Mutating a nanobody against a NUMOD4 domain-containing protein

The target was a NUMOD4 domain-containing protein from Phocaeicola dorei: MAILSGSISKEIEIWKDIVGYEGLYQISNLGRVKSLKRYVPHFKGGLKVVPERIKTIFYQKDGRPRVELSKGNLNRKFLVYRLVAQAFIPNPNNYPCINHKDENPTNNSIENLEWCTHKYNMNYGTRTHRTAIAKYKPVGMYHPTLNVLMRVFDSIKETSSYFSVTESIVSKSLRSKSKTVKGYKLKFI

The starting nanobody, numbered sequentially along its chain, was: QVQLVESGGGLVQAGDSLRLSCAASGRTDSIIATAWFRQAPGKEREFVAAIIYIGGVTYYADSVRGRFTISKDNAKNTVNLRMNSLKSEDTAIYYCAAFDLSLVDEYKEYGEFHYWGQGTQVTVSS

Here is the predicted structure of the unmutated complex.
Amino acid sequence: MAILSGSISKEIEIWKDIVGYEGLYQISNLGRVKSLKRYVPHFKGGLKVVPERIKTIFYQKDGRPRVELSKGNLNRKFLVYRLVAQAFIPNPNNYPCINHKDENPTNNSIENLEWCTHKYNMNYGTRTHRTAIAKYKPVGMYHPTLNVLMRVFDSIKETSSYFSVTESIVSKSLRSKSKTVKGYKLKFI
Amino acid sequence: QVQLVESGGGLVQAGDSLRLSCAASGRTDSIIATAWFRQAPGKEREFVAAIIYIGGVTYYADSVRGRFTISKDNAKNTVNLRMNSLKSEDTAIYYCAAFDLSLVDEYKEYGEFHYWGQGTQVTVSS
Repeated sequence: MAILSGSISKEIEIWKDIVGYEGLYQISNLGRVKSLKRYVPHFKGGLKVVPERIKTIFYQKDGRPRVELSKGNLNRKFLVYRLVAQAFIPNPNNYPCINHKDENPTNNSIENLEWCTHKYNMNYGTRTHRTAIAKYKPVGMYHPTLNVLMRVFDSIKETSSYFSVTESIVSKSLRSKSKTVKGYKLKFI
Repeated sequence: QVQLVESGGGLVQAGDSLRLSCAASGRTDSIIATAWFRQAPGKEREFVAAIIYIGGVTYYADSVRGRFTISKDNAKNTVNLRMNSLKSEDTAIYYCAAFDLSLVDEYKEYGEFHYWGQGTQVTVSS
């Protein structure tokens, strides 16, 4: 596809310090992480230069892009899209999750990312086209007589694990107004 | 120019604590790191600890890791070395040294510390 000329105007890369790693690492609006030029002790008694470089992004079992950042003797792994959103996308409502608007988890540019609730993220895009029991919908656990919300689960799977029952038992309870699980009422939220 | 003055040395007993200070004066705007070195009689000068100002990253020689702490007090423009659990082998003259970014040859991968204090004696008796 010959659309690269349109992409060039959107490729201006802006870098910001990563909070907690100022002077050590920066994150770009295009989802790259760089290690800044720095000075470290040398065995001869002076300091050696460690040049600036782009950090390698790696993936674990969940397929999500990560980078490892070091400060002192501590190493920590961070989700790349979370670093992008924290640096470039305001979060005045303090939402916990990041949504990929094009549903492509490898596209971590700021135009593709938004802060959101867990519920919104689970129901976004093609996820809302699922039929039958919506096993990724949040499930509320309610007091059996007071009808007070006591706990929220992220899914049918989490709910079944909490109660040590099958997902089928949880699903039956959600379909039936009168059924409980271990004495509690369950509803989709 | 930059002048460095160490203070806080003295005679202490094994197991005691001591706090050294390195006060910097002059044109310090381009100093990016301070390190402590020590030299015992008849031995070569050795690295003790360093703090790199950007990022606040600290480094320690293995012989002092867990016992010594280096820190920077920006308000007083001092770098301090808190020495806990002192041993007789810590007896030495302690020097602070400063690394000046404005004196670095950008084409070299290594540079020596540029300014040195006169030293302060630490003696640990058993």

All structures and binding effects here are model predictions, so experiments might show something different.

The first variant combined Ile32Met in CDR1 with Phe113Trp in CDR3, and predicted affinity decreased sharply. In the starting design, Ile32 lay against the target's Tyr39, and Phe113 covered its Gly45, Gly46 and Leu47. The variant could not be placed reliably on the target. Tryptophan may have been too bulky, or methionine too flexible, but the effects could not be separated. The starting design remained the incumbent, the best so far and the basis for the next variant.

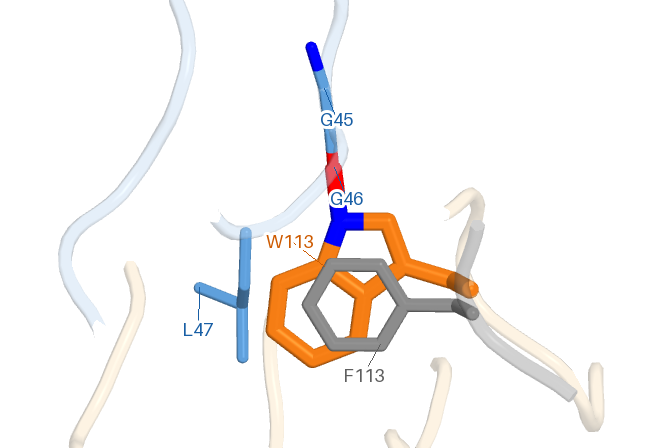
Phe113Trp beside the target's Gly45, Gly46 and Leu47, with the old side chain gray, the new one orange and target residues blue. Throughout, dashed lines are the polar contacts of just the one model drawn; the text follows the consensus of the predictions, so the two can differ.

Pairing Tyr59Trp in CDR2 with Tyr107Asp in CDR3 left predicted affinity about the same. Tryptophan rested on the target's Val40 and Pro41, as tyrosine had, and position 107 made no lasting contact in either form. The binder's Gly55 and Thr58 gained hydrogen bonds to the target's Gly72 and Asn73, respectively, while Ile54 replaced Val57 against target Leu24. Neither mutation was kept.

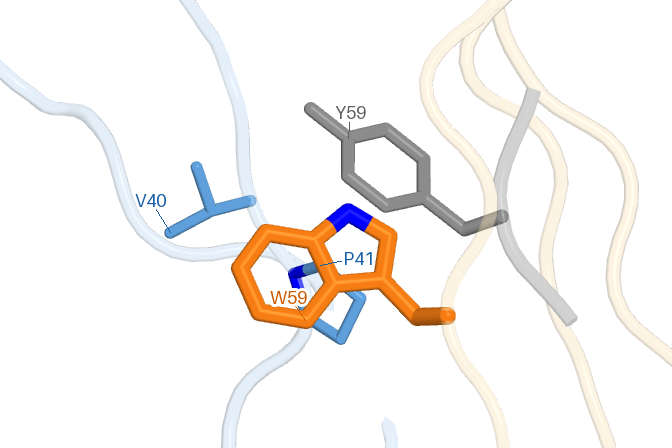
Tyr59Trp with the target's Val40 and Pro41.

Lys108Thr and Tyr110Met, both in CDR3, together caused a large decrease in predicted affinity. Lys108 had only grazed the target's Val49, whereas Tyr110 had lain against His42, Lys44 and Gly46 and hydrogen-bonded to the Gly46 backbone. No dependable binding pose emerged. Methionine has neither a ring nor a hydroxyl, making the loss of tyrosine the likelier cause, though it was not tested alone.

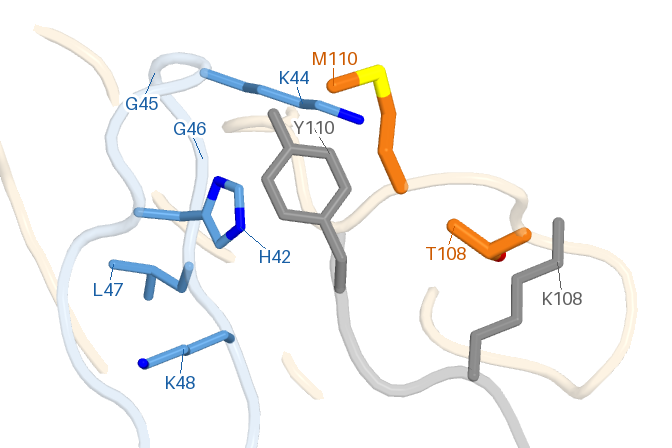
Tyr110Met and Lys108Thr, laid onto the earlier design's pose, with the target's stretch from His42 to Lys48.

With Ile52Phe in CDR2 and Gly111Val in CDR3, predicted affinity decreased. Isoleucine had touched only the target's Leu47, while phenylalanine also reached Tyr39 and Pro41. Valine preserved glycine's main-chain hydrogen bond to that same leucine. Elsewhere, the binder's Val104 met target Tyr39, and Ile54 left target Gly23. The contacts did not explain the decrease, a reminder that touching more residues need not mean fitting better.

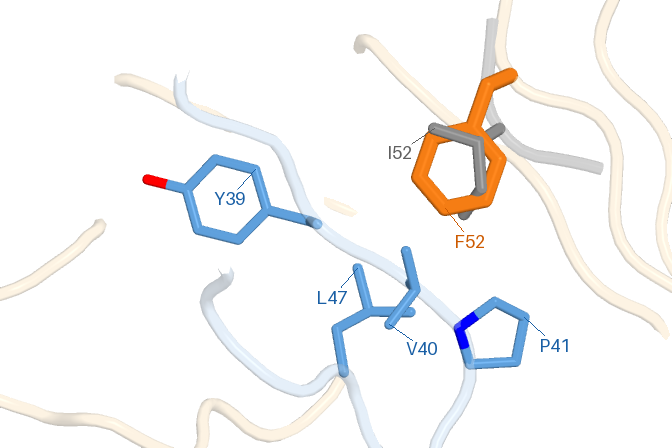
Ile52Phe among the target's Tyr39, Val40, Pro41 and Leu47.

Gly56Leu in CDR2, combined with Tyr107Asp, increased predicted affinity. Neither position held a stable contact with the target before or after, so any explanation had to be indirect. Replacing glycine restricts backbone motion and might have steadied CDR2, but neither mutation was isolated. Both were carried forward in the new incumbent.

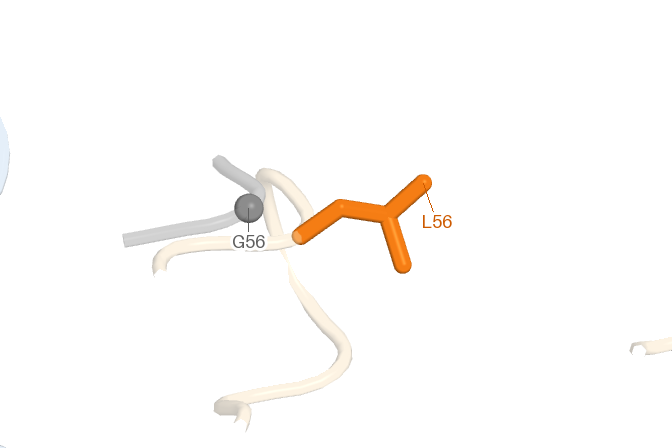
Gly56Leu, with no target residue close enough to be drawn.

Phe113Tyr made no appreciable difference to predicted affinity. The new ring covered the target's Gly45, Gly46 and Leu47 just as the old one had. Glycines leave the backbone exposed, which suits a flat aromatic partner, and the added hydroxyl was apparently tolerated without contributing. Phe113 stayed.

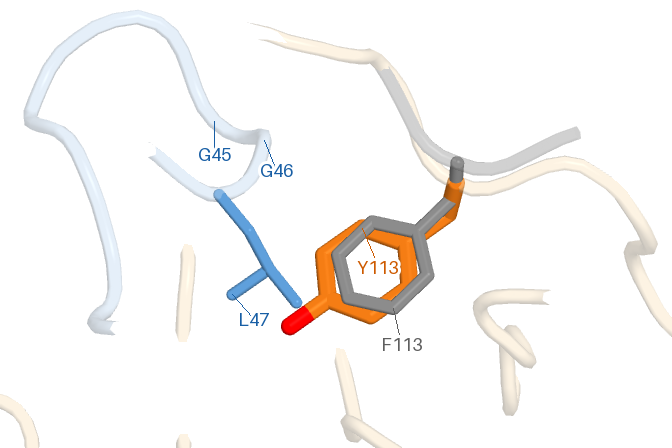
Phe113Tyr against the target's Gly45, Gly46 and Leu47.

Predicted affinity was essentially unchanged by Ile32Leu. Both isomers leaned on the target's Tyr39, and the binder's framework residue Phe47 picked up a contact with target Pro41. Position 32 seemed to accept either branching pattern, and the incumbent kept its isoleucine.

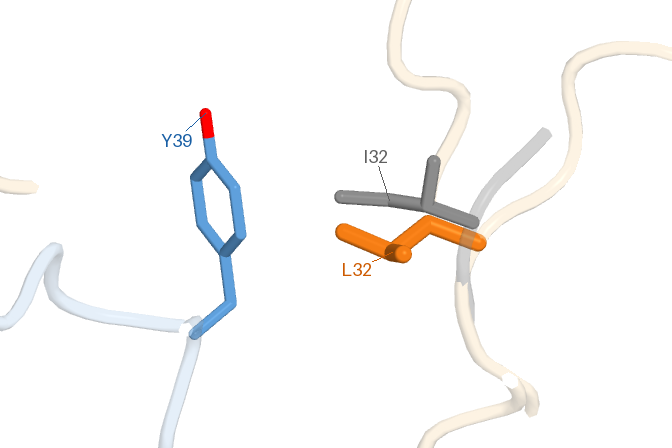
Ile32Leu next to the target's Tyr39.

The single CDR3 mutation Phe99Ile decreased predicted affinity greatly. Phenylalanine had bridged the target's Tyr39 and Leu47, and with isoleucine the model found no convincing pose. Since both side chains are hydrophobic, the ring's reach and flat shape probably mattered more than hydrophobicity alone.

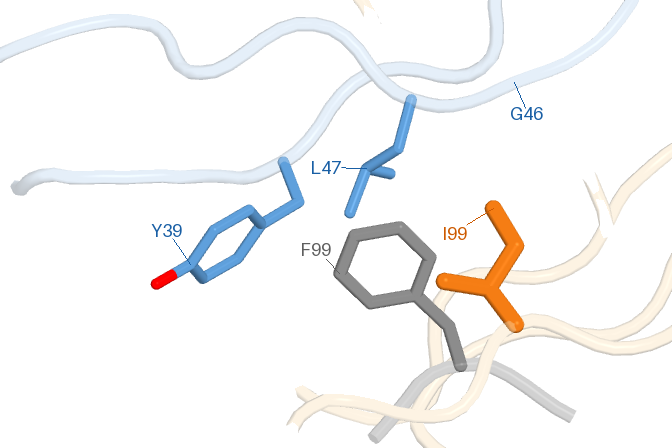
Phe99Ile near the target's Tyr39, Gly46 and Leu47.

When Thr58His in CDR2 accompanied Gly111Thr, predicted affinity increased. Thr58 had brushed the target's Gly72, and histidine lightly touched Asn73 as well. Thr111 retained the main-chain hydrogen bond to target Leu47. The larger changes lay elsewhere in CDR3, where Glu106 gained a salt bridge to the target's Lys37, a hydrogen bond to Tyr39 and contact with Val49. In exchange, the binder's Glu109 and Tyr110 lost hydrogen bonds to the backbones of target Val49 and Gly46, respectively, and Phe113 left target Gly45. The loop may have settled into a more favorable arrangement, although neither mutation could be credited individually. This variant became the incumbent.

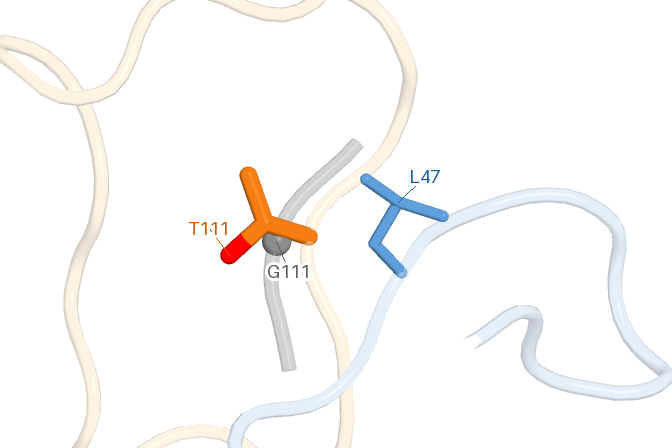
Gly111Thr beside the target's Leu47.

A steep decrease in predicted affinity followed Gly55Asn in CDR2 together with Phe99Leu. Gly55 had only skimmed the target's Glu22, Leu24 and Lys71, while Phe99 had spanned Tyr39 and Leu47. The modelled complex became too uncertain to interpret. Given the earlier isoleucine result, losing the ring may have been enough, though asparagine could also have crowded the site.

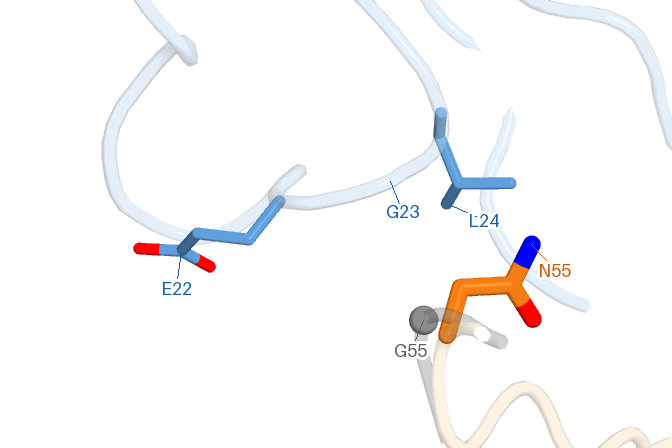
Gly55Asn near the target's Glu22, Gly23 and Leu24.

Leu101Asn and Phe113Leu, both in CDR3, decreased predicted affinity. Asparagine replaced leucine's nonpolar contact on the target's Tyr39 with a hydrogen bond, while the binder's Glu106 lost its own bond to that tyrosine. Leu113 still touched target Gly46 but no longer reached Leu47. The variant thus swapped one hydrogen bond for another while giving up hydrophobic contact at two sites, a plausible reason for the decrease.

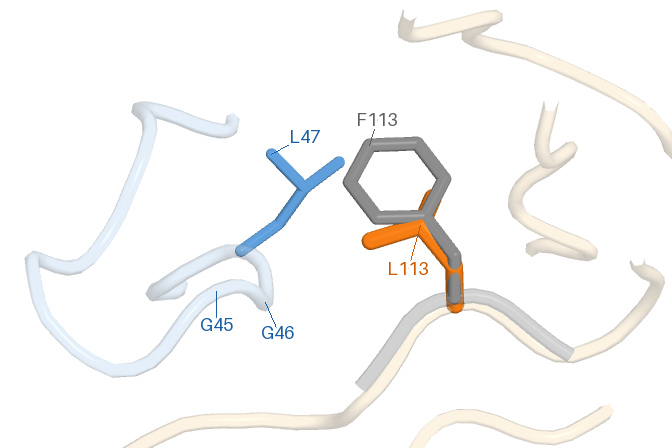
Phe113Leu with the target's Gly45, Gly46 and Leu47.

Predicted affinity decreased with Phe113Thr alone. Where the ring had covered the target's Gly46 and Leu47, threonine made a hydrogen bond to the Gly46 backbone. The binder's Ile52 also lost target Leu47, Phe99 shifted from target Tyr39 to Gly46, and Glu106 left target Val49. Gains elsewhere, including Ala50 against target Pro41 and the restored Glu109 backbone bond, evidently did not compensate. A small polar residue seemed a poor substitute for the ring's broad surface.

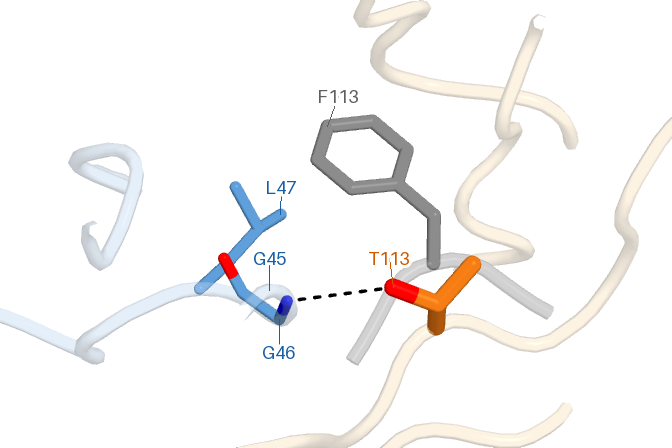
Phe113Thr with the target's Gly45, Gly46 and Leu47.

Combining Tyr59Thr with Leu101Pro brought a decrease in predicted affinity. Tyr59 had touched the target's Pro41 and Gly72, but threonine reached only Pro41. Proline maintained leucine's contact with target Tyr39. The binder's Val57 lost target Leu24 and Lys71, and Ile52 moved from target Leu47 to Pro41. The shorter residue at 59 may have loosened CDR2, or proline may have strained CDR3.

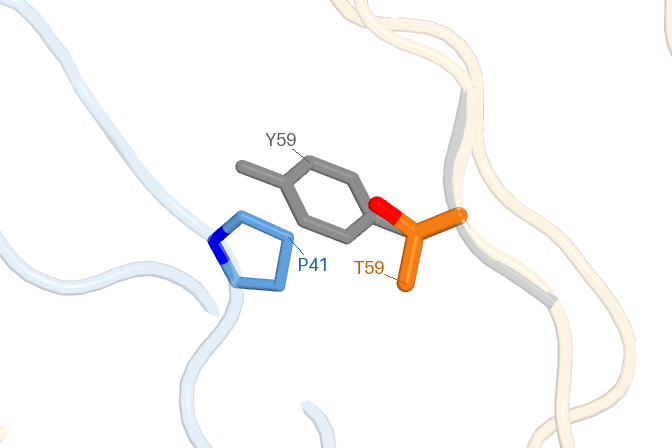
Tyr59Thr beside the target's Pro41, with the old binder laid onto the new pose.

Phe99Met decreased predicted affinity, though less severely than the variants with isoleucine or leucine there. Methionine still spanned the target's Tyr39 and Leu47, perhaps because its unbranched chain could follow the ring's path. However, the binder's Glu106 lost target Tyr39 and Val49, and Glu109 lost a hydrogen bond to target His42. The earlier bonds from Glu109 and Tyr110 to the target's backbone returned, as did Phe47's contact with target Pro41. The rigid ring may therefore have helped to organize the rest of CDR3.

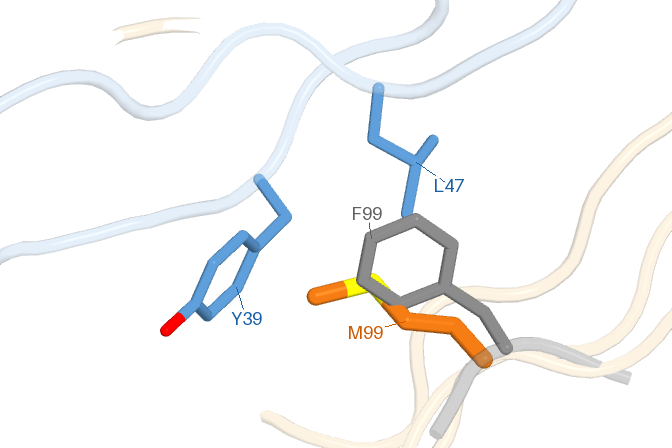
Phe99Met with the target's Tyr39 and Leu47.

Tyr59Trp, this time alone, increased predicted affinity. Tyrosine had contacted the target's Pro41 and Gly72, and tryptophan kept both while adding Val40 and Asn73. Its larger ring system probably bridged the strand and the neighboring loop more fully. The same mutation had brought no gain when paired with Tyr107Asp in the starting design, suggesting that its value depended on the surrounding sequence. It was kept.

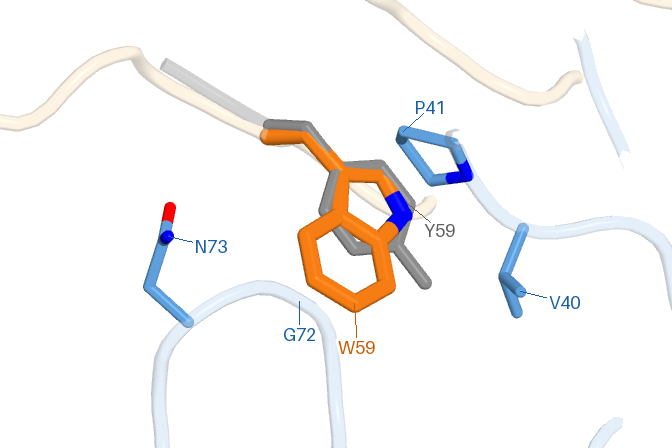
Tyr59Trp among the target's Val40, Pro41, Gly72 and Asn73.

That variant was the best overall. It carried Gly56Leu, Thr58His, Tyr59Trp, Tyr107Asp and Gly111Thr, with a confidently modelled interface and a large increase in predicted affinity over the start.

Its sequence was: QVQLVESGGGLVQAGDSLRLSCAASGRTDSIIATAWFRQAPGKEREFVAAIIYIGLVHWYADSVRGRFTISKDNAKNTVNLRMNSLKSEDTAIYYCAAFDLSLVDEDKEYTEFHYWGQGTQVTVSS

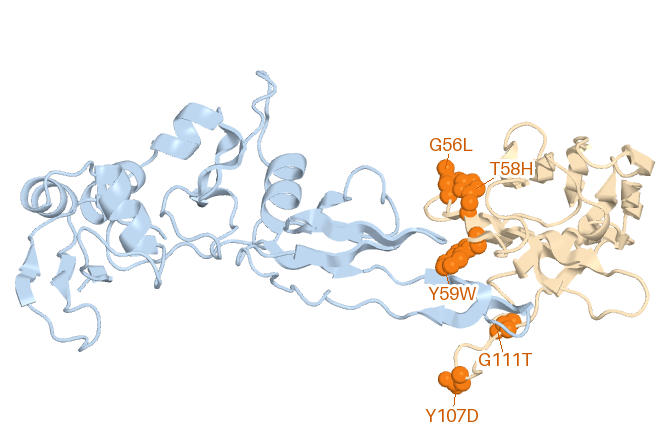
The final complex, with the target pale blue, the binder pale orange and side chains that differ from the start as orange spheres.

The predictions favored aromatic coverage of the target's stretch from Tyr39 to Val49. The clearest preferences in the binder were phenylalanine at 99 across target Tyr39 and Leu47, phenylalanine or tyrosine at 113 over target Gly46 and Leu47, and, in the final background, tryptophan at 59 linking target Val40 and Pro41 to Gly72 and Asn73. Tyrosine at 110, along target His42 and Lys44, also appeared worth keeping.

Around these rings, the favored design placed aliphatic side chains at 32, 101 and 104 against target Tyr39, and at 52 against target Leu47. It also had glutamate at 106 paired with target Lys37, and a main-chain hydrogen bond from 111 to target Leu47. The predictions argued against replacing the interface rings with aliphatic or small polar residues, even for a new hydrogen bond. Extra bulk was no general remedy either, since the paired variants containing Phe52 or Trp113 both lost predicted affinity.